The surface considered here, on an anti-sigma factor antagonist, sets a binder a mixed chemical problem. Oily side chains, among them Leu65, Val69, Leu100, Val103 and Phe104, lie close to two positively charged ones, Arg70 and Arg76, and to polar groups such as Ser62, Gln77 and Asn99. A binder has to cover the greasy parts, answer the positive charge, and leave few polar groups without a partner. Proteins of this family bind anti-sigma factors and so help to release the sigma factors those hold.

The target chain, or one domain of it: MPEEVQKVLTFEIERDGNTAVVKCQGRLVAGTTEEFQRKVKLLLPETKVVVVDLAELAYVDSTGLGTLVRLYASARQQGCEFKLLHLGKQLRNVLKMTNLLSVFGETEDHGINIA

The binder is an antibody Fv, a heavy and a light variable domain. Its residues carry the prefix H: or L:, while target residues have none, and numbers simply run along each chain as shown.

The starting antibody: VH: QVQLVQSGAEVKKPGASVKVSCKASGYTFTSYAISWVRQAPGQGLEWMGVIYSSGSTSYAQKLQGRVTMTTDTSTSTAYMELRSLRSDDTAVYYCARATILGFDVWGQGTTVTVSS VL: DIQMTQSPSSLSASVGDRVTITCRASEDVAERLSWYQQKPGKAPKLLIYAIDFLETGVPSRFSGSGSGTDFTLTISSLQPEDFATYYCQQLYKGFTFGQGTKLEIK

Here is the predicted structure of the unmutated complex.
């Protein structure tokens, strides 16, 4: 069996006053979620809106989905709005089938909520 | 005050249908899903289905084909209709406001008794 | 559908006891695990969401833990008002409940 596909996640954080945008590339999966969760969680107390830009996210597994749910729960407890942006067709399907789409809303290309 | 108030108790014969209403107040109705849960006497909670603000529904496999969930946004009211009733449909039926984190607000319950 | 199995089905305990109730999912639920308390004749009440986040107004003697498929609700020092039936629920694929754990006074 070939080796596992390389589990790489990179992300950049851009801050603009009360808003932070986290631009993700690669795979949000078991093994890549810990650093992501730690870094984004640090934003929540200092930020009114955190947006995770998923335009270049290639894949998410159940661990990745769980990480997003925990960040959403943490944001809710701290009064921080947590949003997803640029849901591709595949990721929208995953979110729909796992009961997440209704909460993260219509934030695809024509529903951008952040400047 | 966030509230879900359900219609009153129903007594039905086998083969009939029942439609339970759930009126929401104290929050923006179109911002949340409504889920329905039933509980037979002495039994646990059984999830029946959910209706999202879009009008999309998802039903428990066991009830697929017998249940219809709808909303009327002008009255902030959700409805659950269960058809072809059987005696084992006797239960308390709850509506609940559903979020990805949990069902945080529940109606008071509606007793539906199915007997010949 | 994801099956949720609670253990034990019933439990007798005294005021002041530490109580633990477990819940096992048939597959990973992606952190989408909640706990409810239900008293006779009343609707369920949300206690804990996302495994270990306490809902507003829930006493700190309640705590949740677990990961993947195995989850635990703990009451650190049982109070008279805690005698009730407890349900876990997964919210990942559908919204299925465990069968419940009835907590009774000893």
């Amino acid at each position: 069996m070939p080796e596992e596909v390389q589990k790489v996640l990179t992300f950049e954080i851009e801050r603009d006053g009360n808003t932070a945008v986290v631009k993700c590339q690669g795979r949000l999966v078991a093994g890549t979620t810990e650093e992501f969760q730690r870094k984004v969680k640090l934003l929540l107390p200092e930020t009114k809106v955190v947006v995770v830009d998923l335009a270049e996210l290639a894949y998410v597994d159940s661990t990745g989905l769980g990480t997003l749910v925990r960040l959403y729960a943490s944001a809710r407890q701290q009064g921080c709005e947590f949003k997803l942006l640029h849901l591709g067709k595949q990721l929208r399907n995953v979110l729909k089938m796992t009961n997440l789409l209704s909460v993260f809303g219509e934030t695809e290309d024509h529903g951008i909520n952040i400047a | 005050q966030v509230q879900l108030v359900q219609s009153g108790a129903e007594v039905k014969k086998p083969g009939a249908s029942v439609k339970v209403s759930c009126k929401a107040s104290g929050y923006t109705f179109t911002s949340y899903a409504i889920s329905w849960v039933r509980q037979a006497p002495g039994q646990g909670l059984e999830w029946m289905g959910v209706i999202y603000s879009s009008g999309s529904t998802s039903y428990a496999q066991k009830l697929q084909g017998r249940v219809t969930m709808t909303t009327d946004t002008s009255t902030s009211t959700a409805y659950m209709e269960l058809r072809s009733l059987r005696s084992d449909d006797t239960a308390v039926y709850y509506c609940a406001r559903a979020t990805i984190l949990g069902f945080d607000v529940w109606g008071q319950g509606t007793t539906v008794t199915v007997s010949s | 559908d994801i099956q949720m199995t609670q253990s034990p089905s019933s439990l007798s305990a005294s005021v002041g006891d530490r109580v633990t109730i477990t819940c096992r999912a048939s597959e990973d639920v992606a952190e989408r695990l909640s706990w409810y308390q239900q008293k006779p004749g009343k609707a369920p009440k949300l206690l804990i969401y996302a495994i270990d986040f306490l809902e507003t107004g829930v006493p700190s003697r309640f705590s949740g833990s677990g990961s993947g498929t195995d989850f635990t609700l703990t009451i650190s020092s049982l109070q008279p008002e805690d005698f009730a039936t407890y349900y876990c629920q997964q919210l990942y694929k559908g919204f299925t409940f465990g069968q419940g754990t009835k907590l009774e006074i000893k």

Both the structures and the verdicts below come from computation, with interfaces scored on predicted models, and nothing was measured at the bench. Each variant was compared with the working design, the best found up to that point, and replaced it only if it ranked higher.

The first variant carried three edits: leucine in place of H:Tyr52, leucine in place of L:Tyr92 and methionine in place of L:Phe95. H:Tyr52, in the second heavy loop, hydrogen-bonded to Asn99 and lay against Ser102. L:Tyr92 and L:Phe95, in the third light loop, covered Leu65 and Thr98, and Asn99, respectively. Together the edits were predicted to be neutral, so the starting antibody remained the working design. H:Leu52 kept Ser102 but lost the hydrogen bond, L:Leu92 kept only Thr98, and L:Met95 had no lasting contact. The contacts alone do not explain why these losses cost so little.

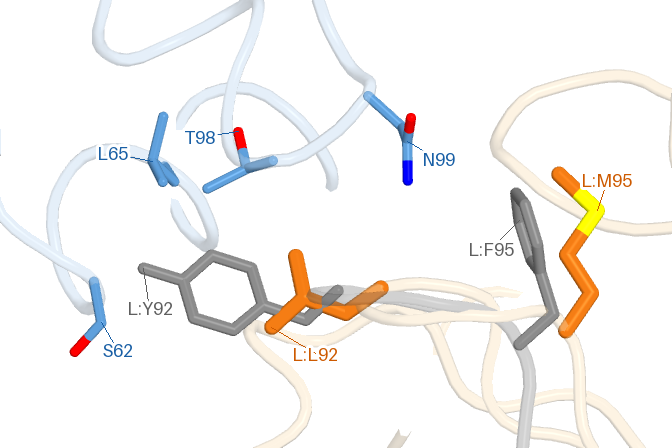
Leucine in place of L:Tyr92 and methionine in place of L:Phe95, old side chains gray and new ones orange, with Ser62, Leu65, Thr98 and Asn99 of the target in blue. In every panel, a dashed line is a polar contact in that particular model; some don't hold up in repeat predictions, and the text doesn't count them.

Another variant put asparagine in place of H:Tyr52 and aspartate in place of H:Thr99. The tyrosine had the contacts just described; the threonine, in the third heavy loop, had no steady contact with the target. This pair ranked higher and became the working design. The side chain of H:Asn52 hydrogen-bonded to the backbone of Leu101 and Ser102, and H:Asp99 hydrogen-bonded to Tyr72. A likely reason is that two small polar side chains found polar partners, though the pair was not separated.

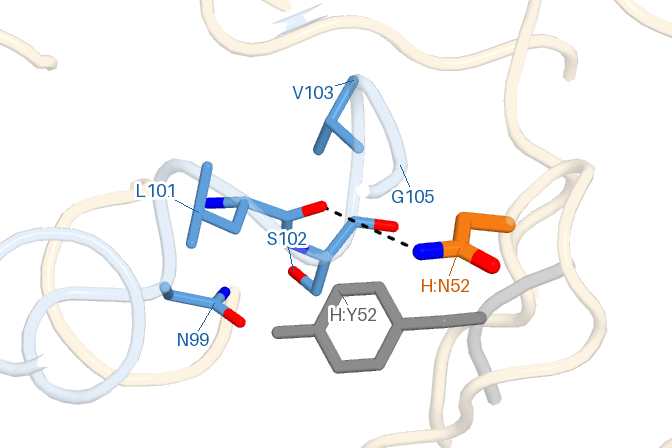
Asparagine in place of H:Tyr52, shown with Asn99, Leu101, Ser102, Val103 and Gly105.

Next came leucine in place of L:Glu31 and arginine in place of L:Tyr49. L:Glu31, in the first light loop, formed a salt bridge with Arg70 and also touched Gly66 and Val69. L:Tyr49, a framework residue, lay over Ala73, Arg76 and Gln77 and hydrogen-bonded to Gln77. The modelled interaction became far weaker, and the working design stood. Neither new side chain could be placed with confidence. The charge balance probably suffered, since one edit removed a negative charge beside Arg70 and the other brought a positive one near Arg76.

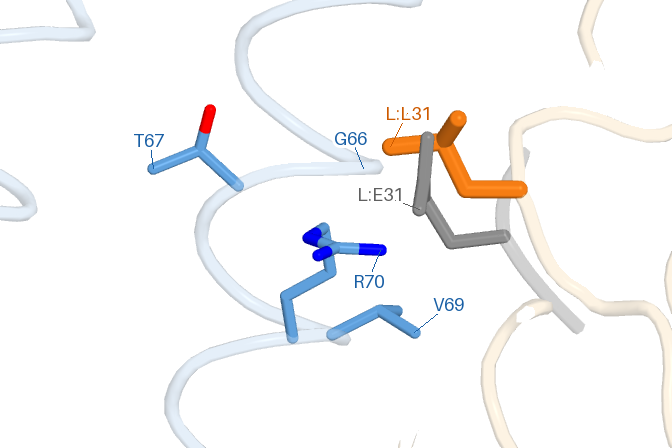
Leucine in place of L:Glu31, with Gly66, Thr67, Val69 and Arg70 around it.

Two edits followed: glycine in place of H:Ser53, which had no steady contact, and methionine in place of L:Phe95, which rested on Asn99 and Val103. The variant was predicted to be beneficial and was carried forward. L:Met95 held on to Val103 but left Asn99, H:Gly53 still touched nothing steadily, and H:Asp99 gained contact with Phe104. Methionine is oily enough to suit Val103, but the contacts do not show where the gain came from.

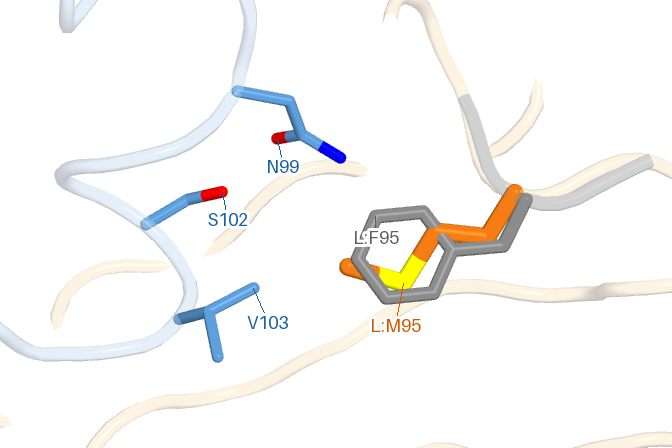
Methionine in place of L:Phe95, near Asn99, Ser102 and Val103.

The following variant had tryptophan in place of H:Asp99 and tyrosine in place of L:Leu54. H:Asp99 hydrogen-bonded to Tyr72 and touched Phe104, while L:Leu54, in the second light loop, hydrogen-bonded to Gln77 through its backbone. It ranked lower and was set aside. H:Trp99 spread over Tyr72, Arg76 and Phe104, and L:Tyr54 kept the backbone bond. More surface was covered at position 99, but a negative charge close to Arg76 was gone, which may be why the exchange did not pay.

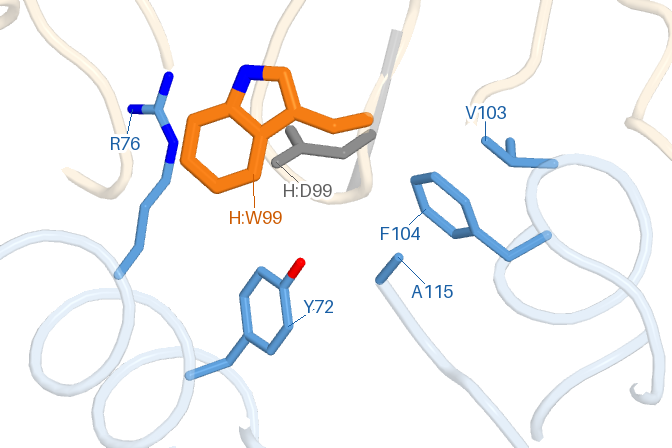
Tryptophan in place of H:Asp99, with Tyr72, Arg76, Val103, Phe104 and Ala115.

Three edits then came together: leucine in place of H:Ile100, tryptophan in place of L:Tyr49 and valine in place of L:Leu91. H:Ile100, in the third heavy loop, sat among Tyr72, Leu100, Val103, Phe104 and Ile114. L:Tyr49 touched Ala73 and Arg76 and hydrogen-bonded to Gln77, and L:Leu91 only grazed Thr98 and Asn99. The prediction was strongly deleterious, leaving the working design as it was. H:Leu100 traded Val103 and Ile114 for Val69, L:Val91 changed little, and L:Trp49 kept only Ala73. Tryptophan lacks tyrosine's hydroxyl, which fits the lost bond to Gln77, but this variant alone cannot assign the blame.

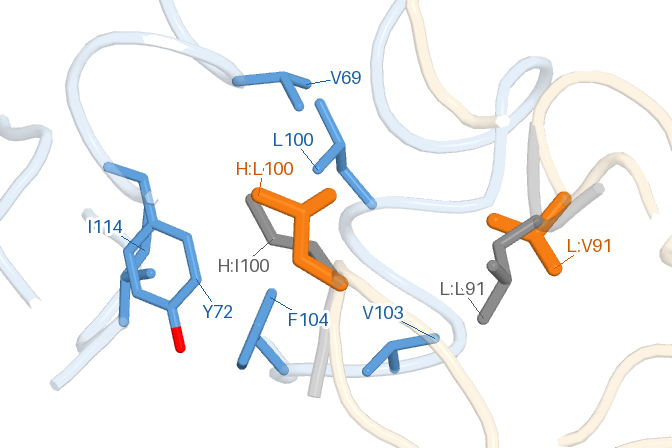
Leucine in place of H:Ile100 and valine in place of L:Leu91, with Val69, Tyr72, Leu100, Val103, Phe104 and Ile114.

Leucine in place of H:Ile100 was also tried with methionine in place of L:Arg32 and serine in place of L:Gly94. L:Arg32, in the first light loop, lay along Val69 and Leu100 and hydrogen-bonded to the backbone of Thr98; L:Gly94 made only slight contact with Asn99. This combination ranked higher and became the working design. H:Leu100 now touched Phe104 and Ile114, L:Met32 kept both oily neighbors without the hydrogen bond, and L:Ser94 bonded to Asn99 through its backbone. An uncharged, oily side chain plausibly suits Val69 and Leu100 better than arginine does. The result also shows that leucine at H:100 need not be harmful, which shifts suspicion in the previous variant toward its light-chain edits.

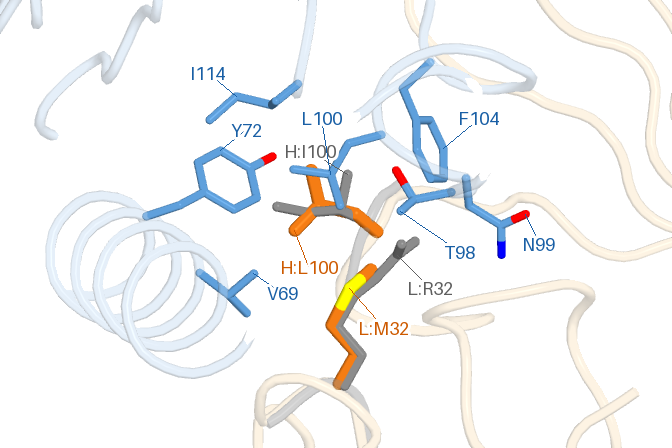
Leucine in place of H:Ile100 and methionine in place of L:Arg32, with Val69, Tyr72, Thr98, Asn99, Leu100, Phe104 and Ile114.

Position L:31 was revisited with arginine in place of L:Glu31, alongside leucine in place of L:Ile51. The glutamate touched Gly66 and Arg70 and formed its salt bridge with Arg70; the isoleucine had only a slight contact with Arg70. The variant was predicted to be deleterious and was dropped. L:Arg31 still reached Gly66 and Arg70, but now set like charge against like, and the salt bridge from L:Asp52 to Arg70 disappeared as well. Repulsion between the two arginines is the simplest explanation.

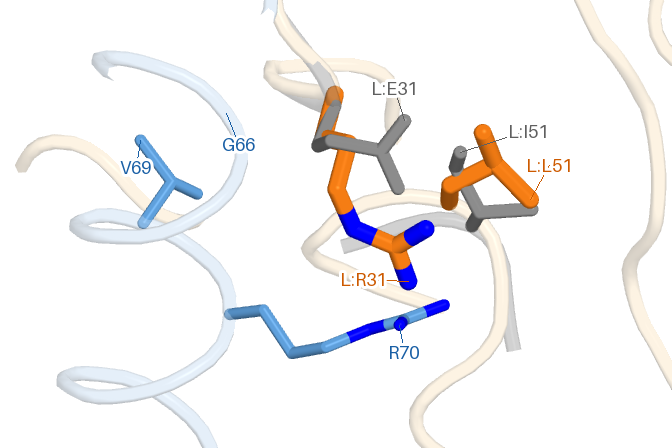
Arginine in place of L:Glu31 and leucine in place of L:Ile51, near Gly66, Val69 and Arg70.

In the third light loop, phenylalanine in place of L:Tyr92 was paired with alanine in place of L:Ser94. The tyrosine covered Leu65 and Thr98, and both residues hydrogen-bonded to Asn99 through their backbones. The outcome was neutral, and the working design was unchanged. L:Phe92 kept Leu65 and Thr98, though both backbone bonds to Asn99 were lost. The ring's contacts evidently did not need the hydroxyl.

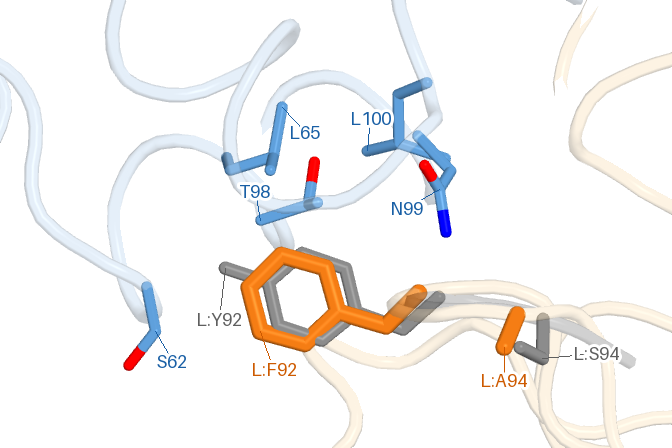
Phenylalanine in place of L:Tyr92 and alanine in place of L:Ser94, with Ser62, Leu65, Thr98, Asn99 and Leu100.

Three edits in the first light loop were tested at once: histidine in place of L:Asp28, histidine in place of L:Ala30 and tyrosine in place of L:Met32. The aspartate hydrogen-bonded to Ser62, the alanine rested on Ser62, and the methionine covered Val69 and Leu100. The modelled interaction weakened greatly, and none of the edits was kept. L:His28 had no steady contact, L:His30 hardly met Ser62, and L:Tyr32 lost Leu100. Bulkier, more polar rings may have fitted this patch poorly, but the three effects cannot be separated.

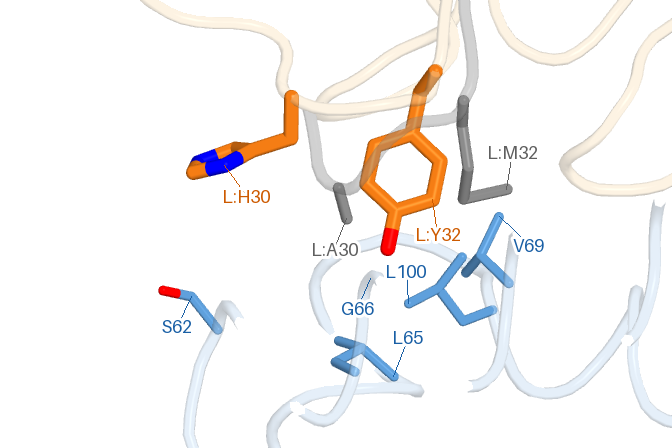
Tyrosine in place of L:Met32 and histidine in place of L:Ala30, with Ser62, Leu65, Gly66, Val69 and Leu100.

A further variant combined alanine in place of H:Val50, which lay against Val103 from the second heavy loop, with asparagine in place of L:Tyr92, which covered Leu65 and Thr98 and bonded to Asn99 through its backbone. It ranked level with the working design, which was retained. H:Ala50 made only slight contact with Val103, and L:Asn92 kept nothing but the backbone bond. Small new contacts elsewhere, such as H:Asn52 with Phe104, may have made up for the loss.

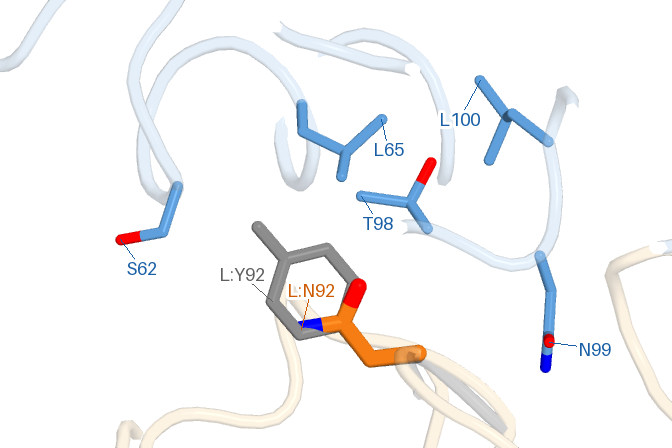
Asparagine in place of L:Tyr92, with Ser62, Leu65, Thr98, Asn99 and Leu100.

Attention then turned to the second light loop, with leucine in place of L:Ala50 and glutamate in place of L:Asp52. The alanine hydrogen-bonded to Arg70 through its backbone, and the aspartate formed a salt bridge with the same arginine. This variant ranked far lower and was rejected. L:Leu50 touched Val69 and Arg70 but lost the backbone bond, while L:Glu52 kept its salt bridge. A salt bridge from H:Asp104 to Arg76 also vanished. The larger side chain at L:50 may have disturbed its surroundings, though the longer acid cannot be cleared.

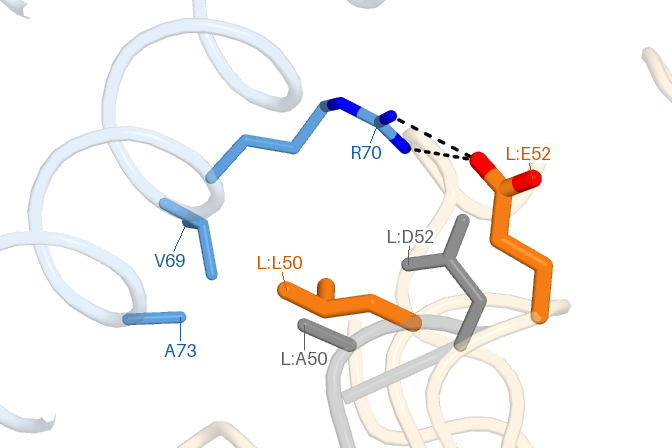
Leucine in place of L:Ala50 and glutamate in place of L:Asp52, near Val69, Arg70 and Ala73.

Phenylalanine in place of L:Ala50 was tried with methionine in place of L:Tyr92. The old residues made the backbone bond to Arg70 and the contacts with Leu65, Thr98 and Asn99 already described. The prediction was again strongly deleterious, and the working design stayed. L:Met92 reproduced all the tyrosine's listed contacts. L:Phe50 reached Gly66, Val69 and Arg70, yet its backbone bond was gone and L:Glu31 no longer touched Gly66 or Arg70. The likelier culprit is therefore the bulk at L:50.

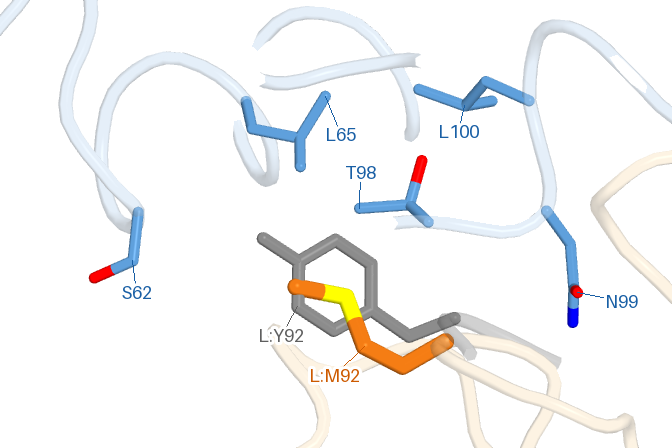
Methionine in place of L:Tyr92, with Ser62, Leu65, Thr98, Asn99 and Leu100.

Methionine was next placed at two aromatic positions, in place of L:Tyr49 and in place of L:Phe53. The tyrosine touched Ala73 and hydrogen-bonded to Gln77; the phenylalanine, in the second light loop, spread over Arg70, Ala73, Ser74 and Gln77. The variant ranked lower and was not adopted. L:Met49 made only faint contact with Arg76 and Gln77, and L:Met53 kept just Arg70 and Ala73. Methionine has neither a hydroxyl nor a flat ring, which would account for the thinner contact.

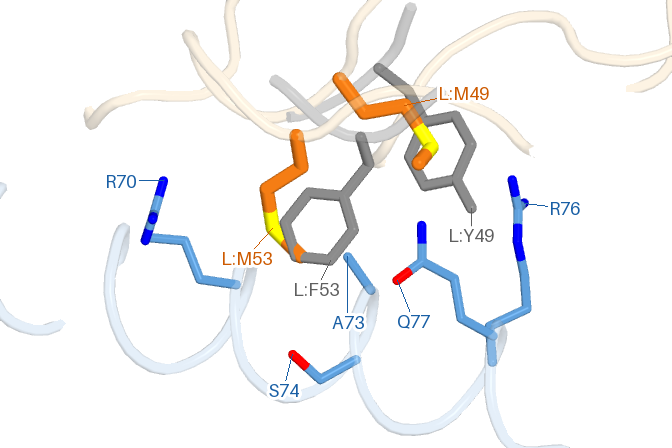
Methionine in place of L:Phe53 and of L:Tyr49, with Arg70, Ala73, Ser74, Arg76 and Gln77.

Another trio had asparagine in place of H:Ser31, glutamate in place of L:Asp28 and glycine in place of L:Ala30. H:Ser31, in the first heavy loop, only skimmed Ala115; L:Asp28 hydrogen-bonded to Ser62, and L:Ala30 rested on it. The variant was predicted to be deleterious, so the working design held. H:Asn31 was no better placed, and L:Glu28 kept the hydrogen bond. L:Gly30 made only slight contacts, as expected without a side chain, but that loss is small and may not be the whole story.

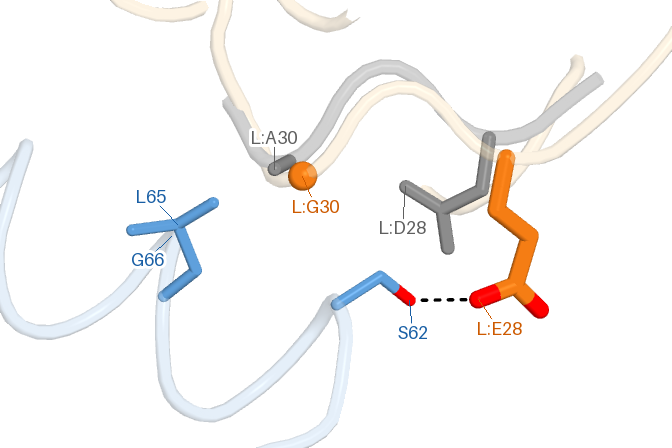
Glycine in place of L:Ala30 and glutamate in place of L:Asp28, near Ser62, Leu65 and Gly66.

Two earlier edits were then reversed together, with isoleucine in place of H:Leu100 and glycine in place of L:Ser94. The leucine touched Phe104 and Ile114, and the serine bonded to Asn99 through its backbone. The result was neutral, and the working design did not change. H:Ile100 met Tyr72, Leu100 and Phe104, while L:Gly94 only brushed Asn99. Isoleucine and leucine are similar in size and oiliness, so near equivalence is reasonable. It also hints that methionine at L:32 supplied much of the earlier gain.

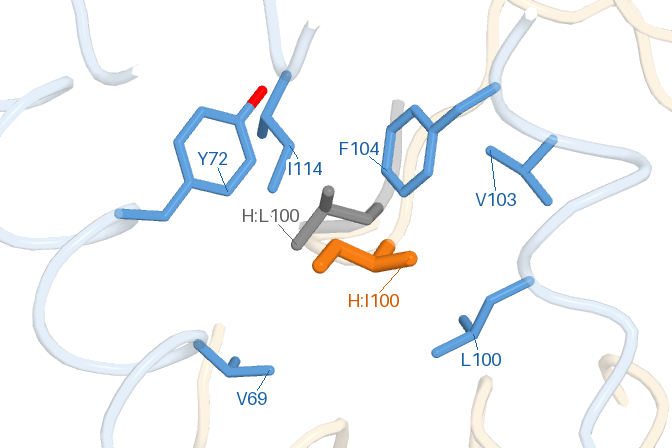
Isoleucine in place of H:Leu100, with Val69, Tyr72, Leu100, Val103, Phe104 and Ile114.

One more variant placed serine in place of L:Asp28 and arginine in place of L:Ala30, at the two positions that met Ser62. It ranked lower, and the working design was kept. L:Arg30 still lay against Ser62, but L:Ser28 had no steady contact, and the hydrogen bonds to Gln77 from L:Tyr49 and L:Leu54 were lost. Swapping a negative charge for a neutral group and adding a positive one may have suited this arginine-bearing surface badly.

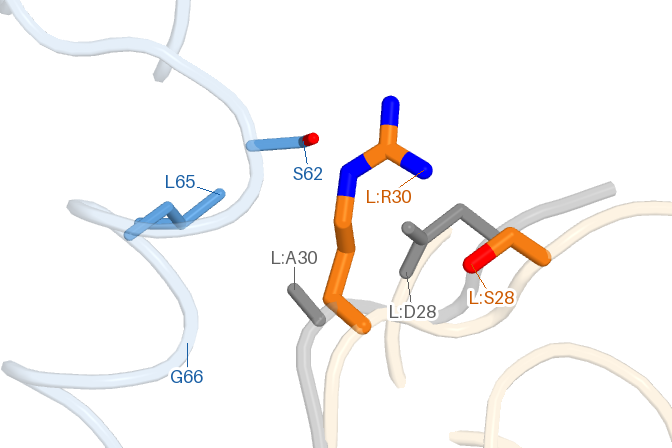
Arginine in place of L:Ala30 and serine in place of L:Asp28, with Ser62, Leu65 and Gly66.

The best design overall was thus the one with leucine at H:100, methionine at L:32 and serine at L:94, added to asparagine at H:52, glycine at H:53, aspartate at H:99 and methionine at L:95. It was predicted to be far better than the starting antibody.

The final antibody: VH: QVQLVQSGAEVKKPGASVKVSCKASGYTFTSYAISWVRQAPGQGLEWMGVINGSGSTSYAQKLQGRVTMTTDTSTSTAYMELRSLRSDDTAVYYCARADLLGFDVWGQGTTVTVSS VL: DIQMTQSPSSLSASVGDRVTITCRASEDVAEMLSWYQQKPGKAPKLLIYAIDFLETGVPSRFSGSGSGTDFTLTISSLQPEDFATYYCQQLYKSMTFGQGTKLEIK

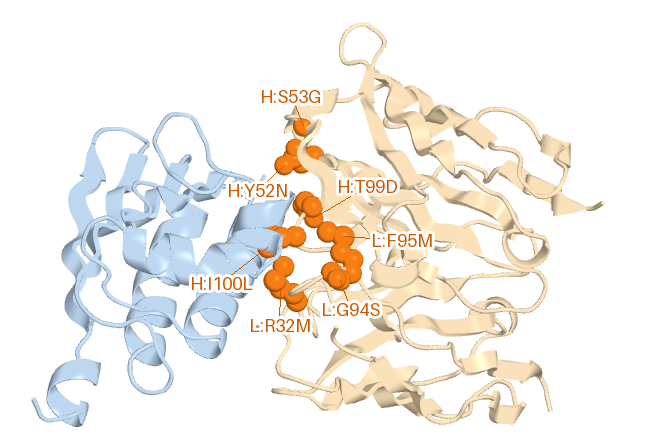
The whole final complex, with the target pale blue, the binder pale orange, and the side chains that differ from the start shown as orange spheres.

What this target wanted from a binder, according to the predictions, was first of all negative charge facing its arginines. L:Glu31 and L:Asp52 paired with Arg70, while L:Glu55, H:Asp99 and H:Asp104 paired with Arg76. Leucine or arginine at L:31 went with a lower rank, as did tryptophan at H:99, though always alongside another edit. Glutamate at L:52 kept its salt bridge, but was never tested alone.

The predictions also favored keeping an aromatic pair over the stretch from Arg70 to Gln77. At L:49, arginine, tryptophan and methionine all accompanied a weaker modelled interaction, so tyrosine, with both ring and hydroxyl, looked the safest choice. Phenylalanine at L:53 was challenged only once, together with L:49.

Small residues were favored at two places. Leucine and phenylalanine at L:50 both came with large predicted losses, and alanine at L:30 outranked variants with histidine, glycine or arginine there. Aspartate at L:28, which bonded to Ser62, was kept over histidine, glutamate and serine, but L:28 and L:30 always changed together, so their shares remain unknown.

Toward Val69, Leu100, Val103 and Phe104, oily and flexible side chains did well: methionine at L:32 and L:95, and leucine or isoleucine at H:100. At H:52, asparagine reached the target's backbone and belonged to a favored pair. L:92 was forgiving, since leucine, phenylalanine and asparagine there all appeared in neutral variants, and L:94 accepted serine, alanine or glycine at little predicted cost.

The edits to avoid, then, were those that added positive charge near Arg70 and Arg76, put bulk at L:50, or gave up the tyrosine at L:49. More contact was not a reliable guide: several larger side chains touched more of the target and still ranked lower.